The target was a protein classed under diadenosine tetraphosphate (Ap4A) hydrolase and other HIT family hydrolases.

Target sequence: MKKEDCIFCKIAGGEIPSNTIYENSEFKVIMDIAPASKGHVLIIPKEHFKDIYEIDAITAGKLFQLATVVARALKEVLHCDGLNVLQNNGLIAGQTVYHFHMHLIPRYEGDDVTIGWKEHSTEDIDMEQLRQDIKKAL

Starting minibinder: GPLTPAERYYLRLAERHYRYQERRFAAYIELFIKQLAGSENFEASVAKLRAFAARMLRSFAREHGVKV

Folding the sequences together gives this model.
Amino acid sequence: MKKEDCIFCKIAGGEIPSNTIYENSEFKVIMDIAPASKGHVLIIPKEHFKDIYEIDAITAGKLFQLATVVARALKEVLHCDGLNVLQNNGLIAGQTVYHFHMHLIPRYEGDDVTIGWKEHSTEDIDMEQLRQDIKKAL
Amino acid sequence: GPLTPAERYYLRLAERHYRYQERRFAAYIELFIKQLAGSENFEASVAKLRAFAARMLRSFAREHGVKV
């Protein structure tokens, strides 16, 4: 399904141009228009899914299979020192377009890309109760 | 009434994302202009894209309480 007021639906459908590097019936792979690093790309399903909670498991699996192919091509061409695979869900986690998309972000020694977190103690966390609660919800 | 610290943090984050999206829309418009300049109905198509971008930015601002 497509969504009329979604920029990634329009890009995936070709209404808005993009620097496309691969396309099939289900996915479009484009260069990020405001990249975090040299070679930053997006993998976008053509069907509109808002986030990880909406996309079906089969489509998500196919998308990740494509990601492995794209990642190998990036490494071969760019000789990057690393790669981040990132998919954000919700504003707090950095999602700015509410159409599921996977970032592949090449990393280079000394780059200025900021991905990380402060490590916190578990001292104030009842880990066993939390573990059981999550297991029960699966 | 005054915002709680959590509400203030959320608003600052939303404002950053608004400005980030604004720059991205500008970049997509520039790409459109670069690739399709001189095409039939070019000026109308650019106007339509600018209107779409403005609508998306207003929608984001409304949803997240960003004042613009």

Nothing here was measured at the bench: structures and binding outcomes alike are computed predictions.

## Candidate 1: E63D

Swapping the binder's E63 for aspartate made no real difference in silico. Neither acid, on helix 2, kept a steady contact with the target, which probably explains why length mattered little. The starting design remained the incumbent, the best so far and the base for the next candidate.

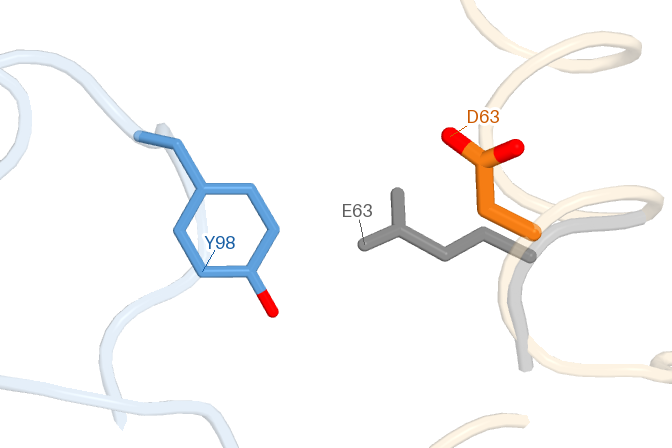
E63D near target Y98, with the old side chain in gray, the new one in orange and the target in blue. Dashes in these pictures mark polar contacts in a single prediction; the text follows the consensus of the predictions, so the two can differ.

## Candidate 2: F52P+F60R

The predicted effect of F52P+F60R was strongly negative. On helix 2, F52 had rested against target D5, I7, K10 and I16, and F60 against target L91. The variant could not be placed reliably. Proline may have disrupted the helix, or arginine may have suited a greasy contact poorly, but neither swap was tried alone.

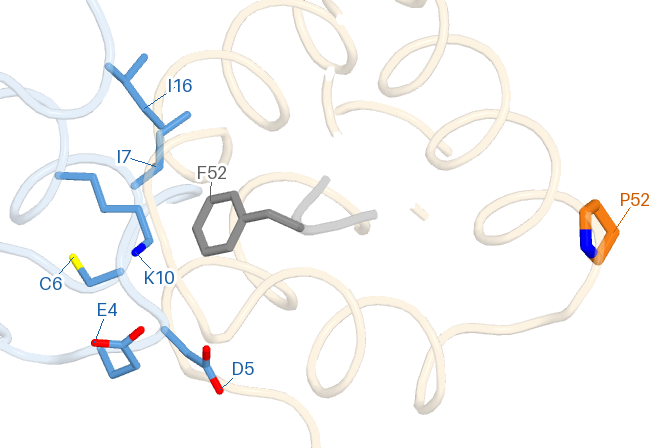
F52P, laid onto the earlier design's pose, near target D5, I7, K10 and I16.

## Candidate 3: H17N+F25R+Y28F

H17N+F25R+Y28F, all on helix 1, badly underperformed in silico. H17 had touched target L91, G94 and T96, while F25 met target I7 and Y28 covered target I7, I11 and I33. No dependable binding mode emerged. A charge beside those isoleucines is a plausible cause, though the blame cannot be divided.

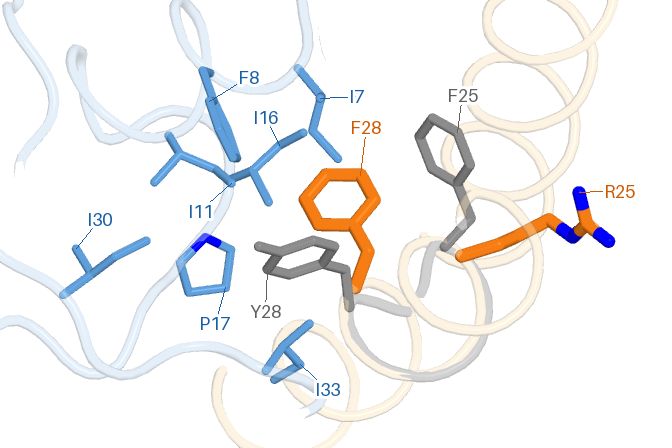
Y28F and F25R, laid onto the earlier design's pose, near target I7, I11 and I33.

## Candidate 4: Y28V+L31Q

Y28V+L31Q was expected to hurt severely. Y28 had covered the target's isoleucine cluster, and L31, a turn along helix 1, had met target S18 and I33. Shrinking one and making the other polar may have removed too much hydrophobic surface, although the resulting complex was too uncertain to inspect.

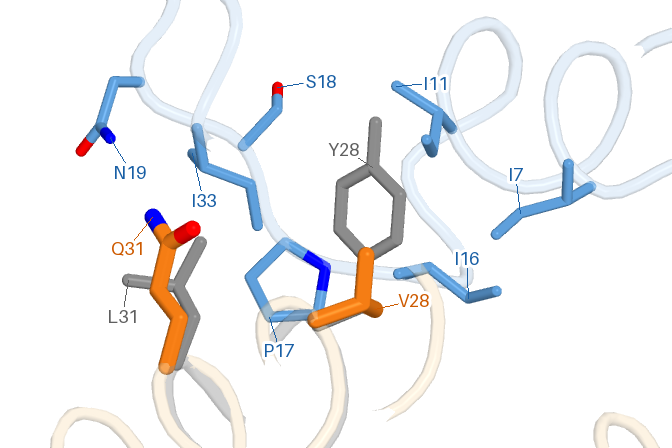
Y28V+L31Q with target I7, I11, S18 and I33.

## Candidate 5: E63Q

With E63Q, the predicted effect was neutral. Glutamine found no lasting partner on the target, just as glutamate had not. The charge at this position seemed as dispensable as the length.

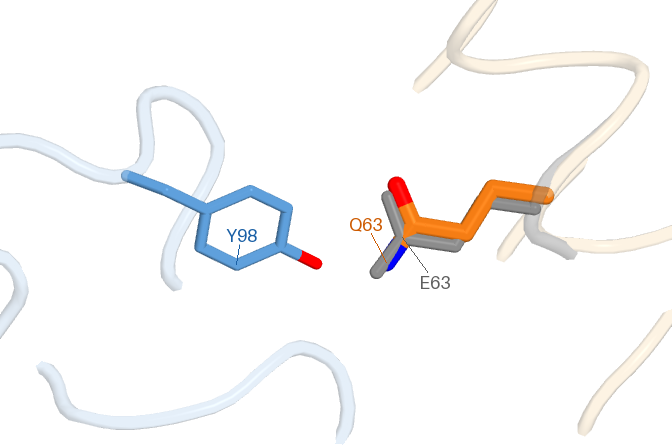
E63Q beside target Y98.

## Candidate 6: R55N+M56R+H64L

R55N+M56R+H64L underperformed the incumbent by a wide margin in silico. On helix 2, R55 had formed a salt bridge with target D5, M56 had leaned on that same aspartate, and H64 had touched target L91 while hydrogen bonding to target Y98. The variant's placement was unresolved. Giving up both polar links may have contributed, as might the new arginine.

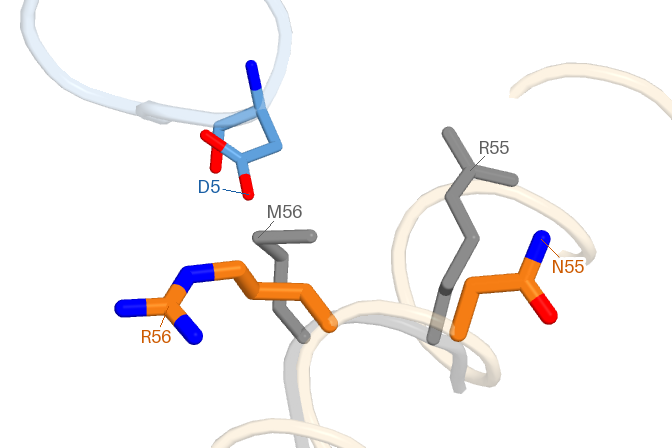
M56R and R55N beside target D5.

## Candidate 7: A27I

A27I was expected to hurt. Both side chains reached target I33 from helix 1, but with isoleucine present, binder L31 lost its own contact with that residue. The bulkier, branched group apparently competed with its neighbor.

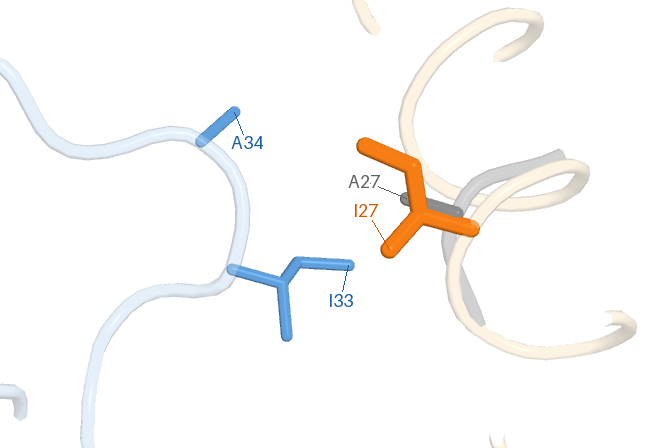
A27I next to target I33 and A34.

## Candidate 8: R55K

R55K left the prediction essentially unchanged and was not kept. Lysine preserved the salt bridge to target D5, suggesting that either long, positive side chain could do the job.

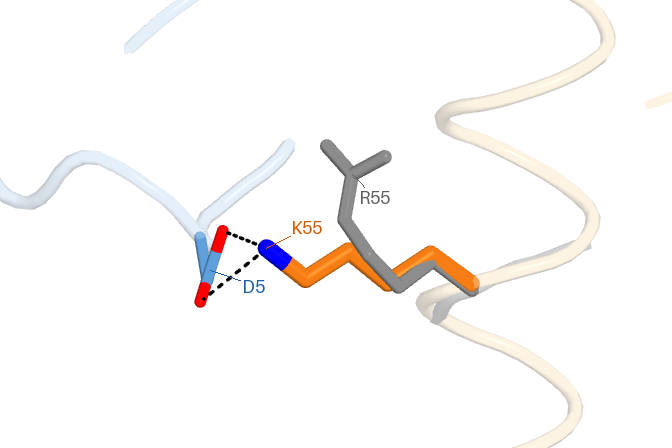
R55K with target D5.

## Candidate 9: H64V

For H64V, the predicted effect was negative. Valine still reached target L91 but could not hydrogen bond to target Y98. Other contacts shifted too: binder F60 moved from target L91 to Y98, binder R24 lost its backbone bond to target A34, and binder E63 gained a salt bridge to target K50. The new contacts seemingly did not repay the losses.

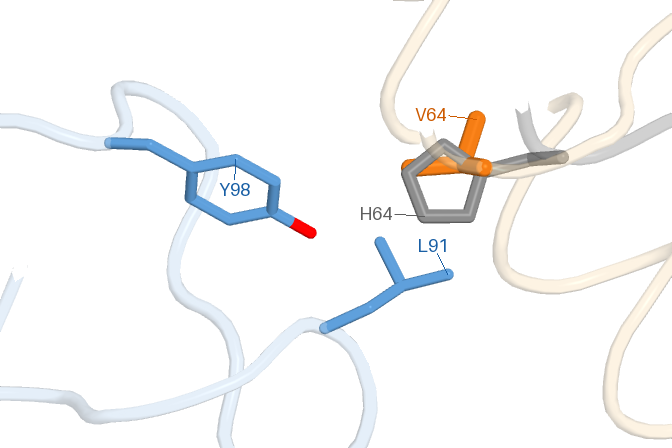
H64V near target L91 and Y98.

## Candidate 10: L13W+A14V

L13W+A14V had a large negative predicted effect. Early in helix 1, L13 had lain against target L91 and I92, with A14 just grazing target L91. Enlarging both may have overcrowded this spot, but there was no trustworthy complex to confirm it.

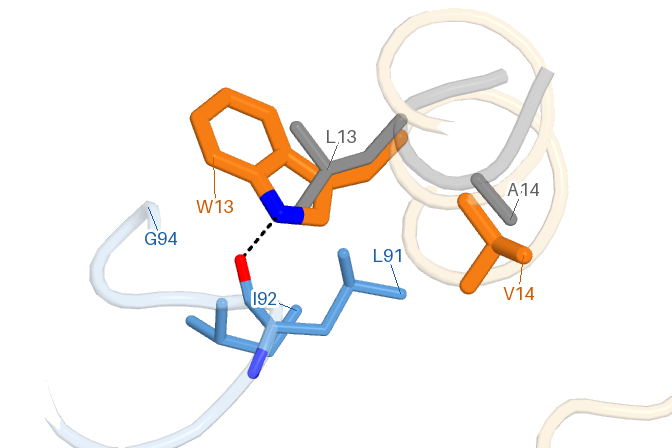
L13W+A14V near target L91, I92 and G94.

## Candidate 11: Q35R

Q35R outperformed the starting design in silico and became the incumbent. Glutamine, late in helix 1, had only brushed target P17 and N19. Arginine hydrogen bonded to the backbone of target S18 and to target N19. Its longer reach and extra donors probably suited the polar groups on this loop.

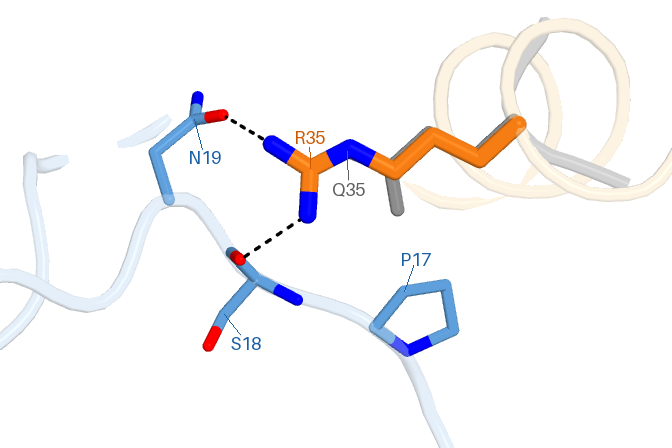
Q35R beside target P17, S18 and N19.

## Candidate 12: Q21L

Added to the new incumbent, Q21L was expected to hurt a great deal. Q21, midway along helix 1, had made only glancing contact with target T96, and the leucine variant had no convincing placement. That small contact does not explain so large a drop.

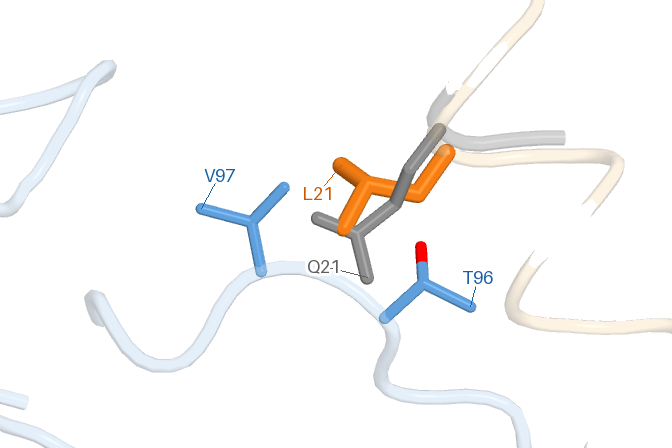
Q21L near target T96 and V97.

## Candidate 13: Y10R+L13I+Q21L

The predicted effect of Y10R+L13I+Q21L was positive, and all three swaps were carried forward. R10 kept tyrosine's contacts with target L91 and I92, plausibly through its hydrocarbon stem, while I13 held target L91 and let go of I92. L21 now settled against target T96, which also gained a contact from binder Y20 and a hydrogen bond from binder H17.

Since Q21L alone had fared so poorly, its effect appeared to depend on its companions. No single swap can take the credit.

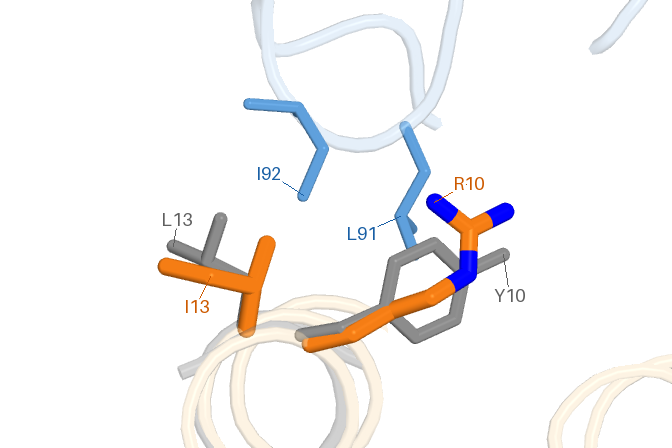
Y10R and L13I with target L91 and I92.

## Candidate 14: F32I

F32I underperformed in silico. Isoleucine still touched target P17 from helix 1, so the contact itself survived. Aromatic faces often stack well against proline rings, and a smaller, branched side chain may have been a poorer fit.

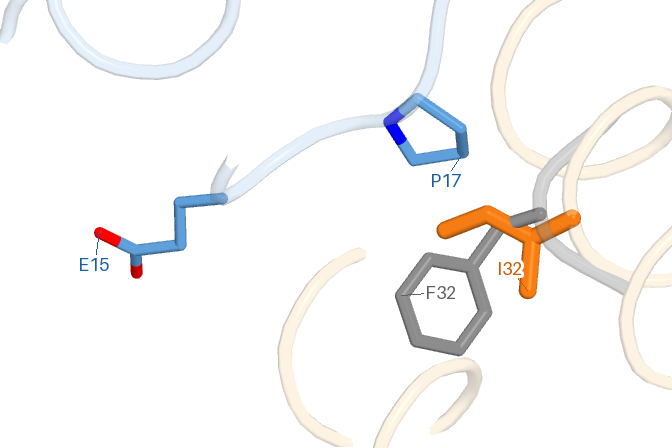
F32I near target E15 and P17.

## Candidate 15: L31H

The swap L31H was expected to hurt. Leucine had been touching target S18, whereas histidine hydrogen bonded to target N19 and met target I33. Binder Y28 and F32 gained contacts with the target's P17–S18 stretch, but binder R24 and A27 lost target I33, and binder H17 lost its bond to target T96. Gains at one end of helix 1 may have loosened the rest.

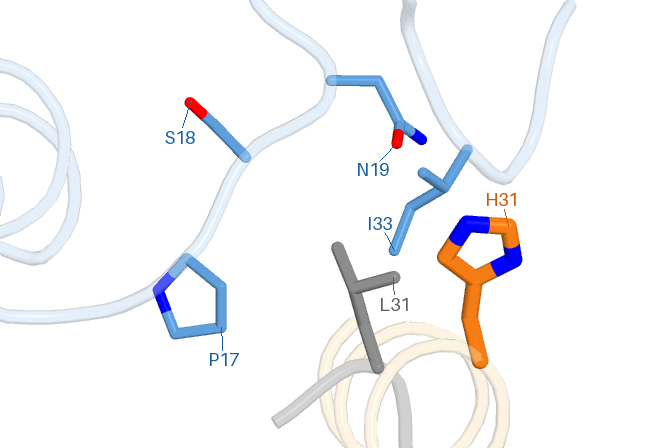
L31H among target P17, S18, N19 and I33.

## Candidate 16: H17N+M56L

H17N+M56L outperformed the incumbent in silico and replaced it. N17 stayed against target L91 and T96 but gave up histidine's contact with target G94 and its hydrogen bond to T96. L56 met target D5 as methionine had, and binder H64 regained target L91.

These contacts offer no clear reason for the gain or for crediting either swap. H17N was tolerable here, however, which cast more suspicion on its partners in candidate 3.

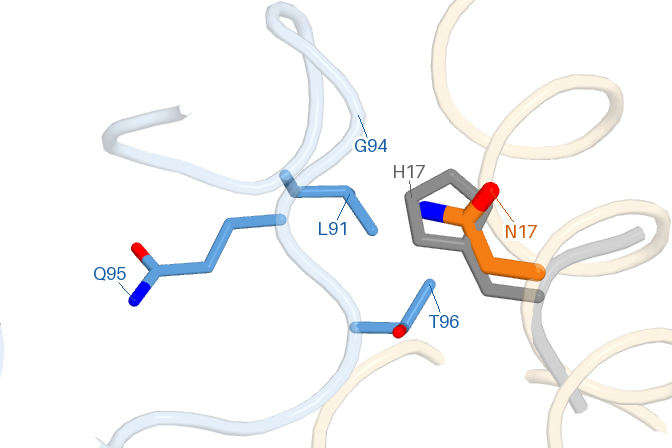
H17N near target L91, G94, Q95 and T96.

## Candidate 17: R24L

R24L was expected to help, and it was kept. From the middle of helix 1, arginine had formed a salt bridge with target D32, touched target I33 and A34, and hydrogen bonded to the latter's backbone. Leucine merely skimmed target I33, A34 and V97, while binder Y20 gained a contact with target A34.

The contacts alone would suggest a loss. One possibility is that arginine's bonds did not cover the cost of pulling its charge out of water among nonpolar neighbors.

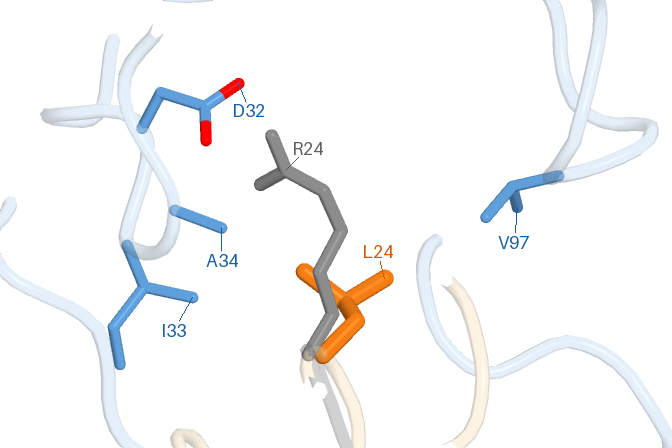
R24L with target D32, I33, A34 and V97.

## Candidate 18: L56N

L56N roughly tied with the incumbent in silico, so leucine stayed. Asparagine replaced leucine's packing against target D5 with a hydrogen bond to its backbone. Elsewhere, binder Y28 gained target I7 and binder F60 lost target L91. Position 56 seemed to accept either a polar or a nonpolar contact.

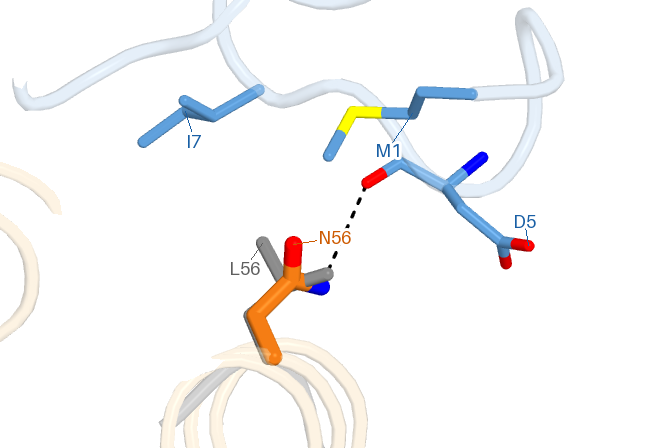
L56N near target M1, D5 and I7.

## The final design and what the predictions favor

The overall best was candidate 17, carrying Y10R+L13I+H17N+Q21L+R24L+Q35R+M56L. It far outperformed the start in silico, with a confidently predicted interface.

Final sequence: GPLTPAERYRLRIAERNYRYLERLFAAYIELFIKRLAGSENFEASVAKLRAFAARLLRSFAREHGVKV

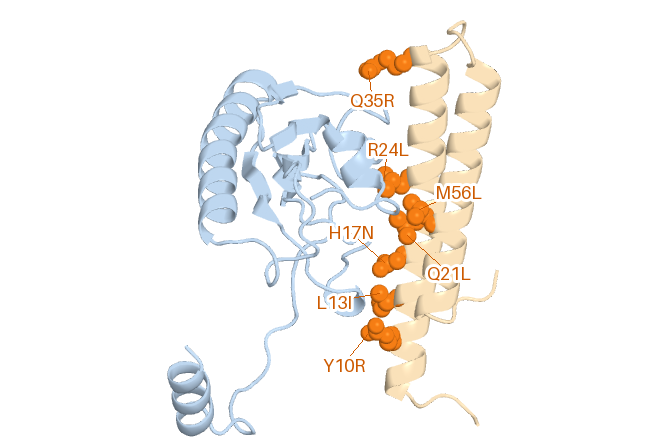
The final complex, with the target in pale blue, the binder in pale orange and side chains that differ from the start as orange spheres.

The predictions favored a largely hydrophobic face along helix 1. Binder R10, I13, N17, Y20 and L21 covered the target's L91, I92 and T96, while binder F25, Y28 and L31 met target I7, I11 and I33, though most of these positions were varied only in groups. Single swaps supported leucine over arginine at binder position 24, a small residue at 27, leucine over histidine at 31, and an aromatic ring at 32 against target P17. On helix 2, F52 lay over target I7 and its neighbors, and F60 over target L91.

The favored polar contacts were arginine at 35 for target S18 and N19, arginine or lysine at 55 for target D5, and histidine at 64 for target Y98. Binder position 56 accepted leucine or asparagine, and 63 tolerated both swaps tried.

The predictions argued against extra bulk at 27 and, on the weaker evidence of combined swaps, against enlarging 13 and 14 together, putting proline in helix 2, or trading the aromatics at 25, 28 and 60 for charged or small side chains. Leucine at 21 was favored only alongside the swaps at 10 and 13. Polar bonds for their own sake were a poor guide: a design that added one at 31 ranked lower, and a design that shed them at 24 ranked higher.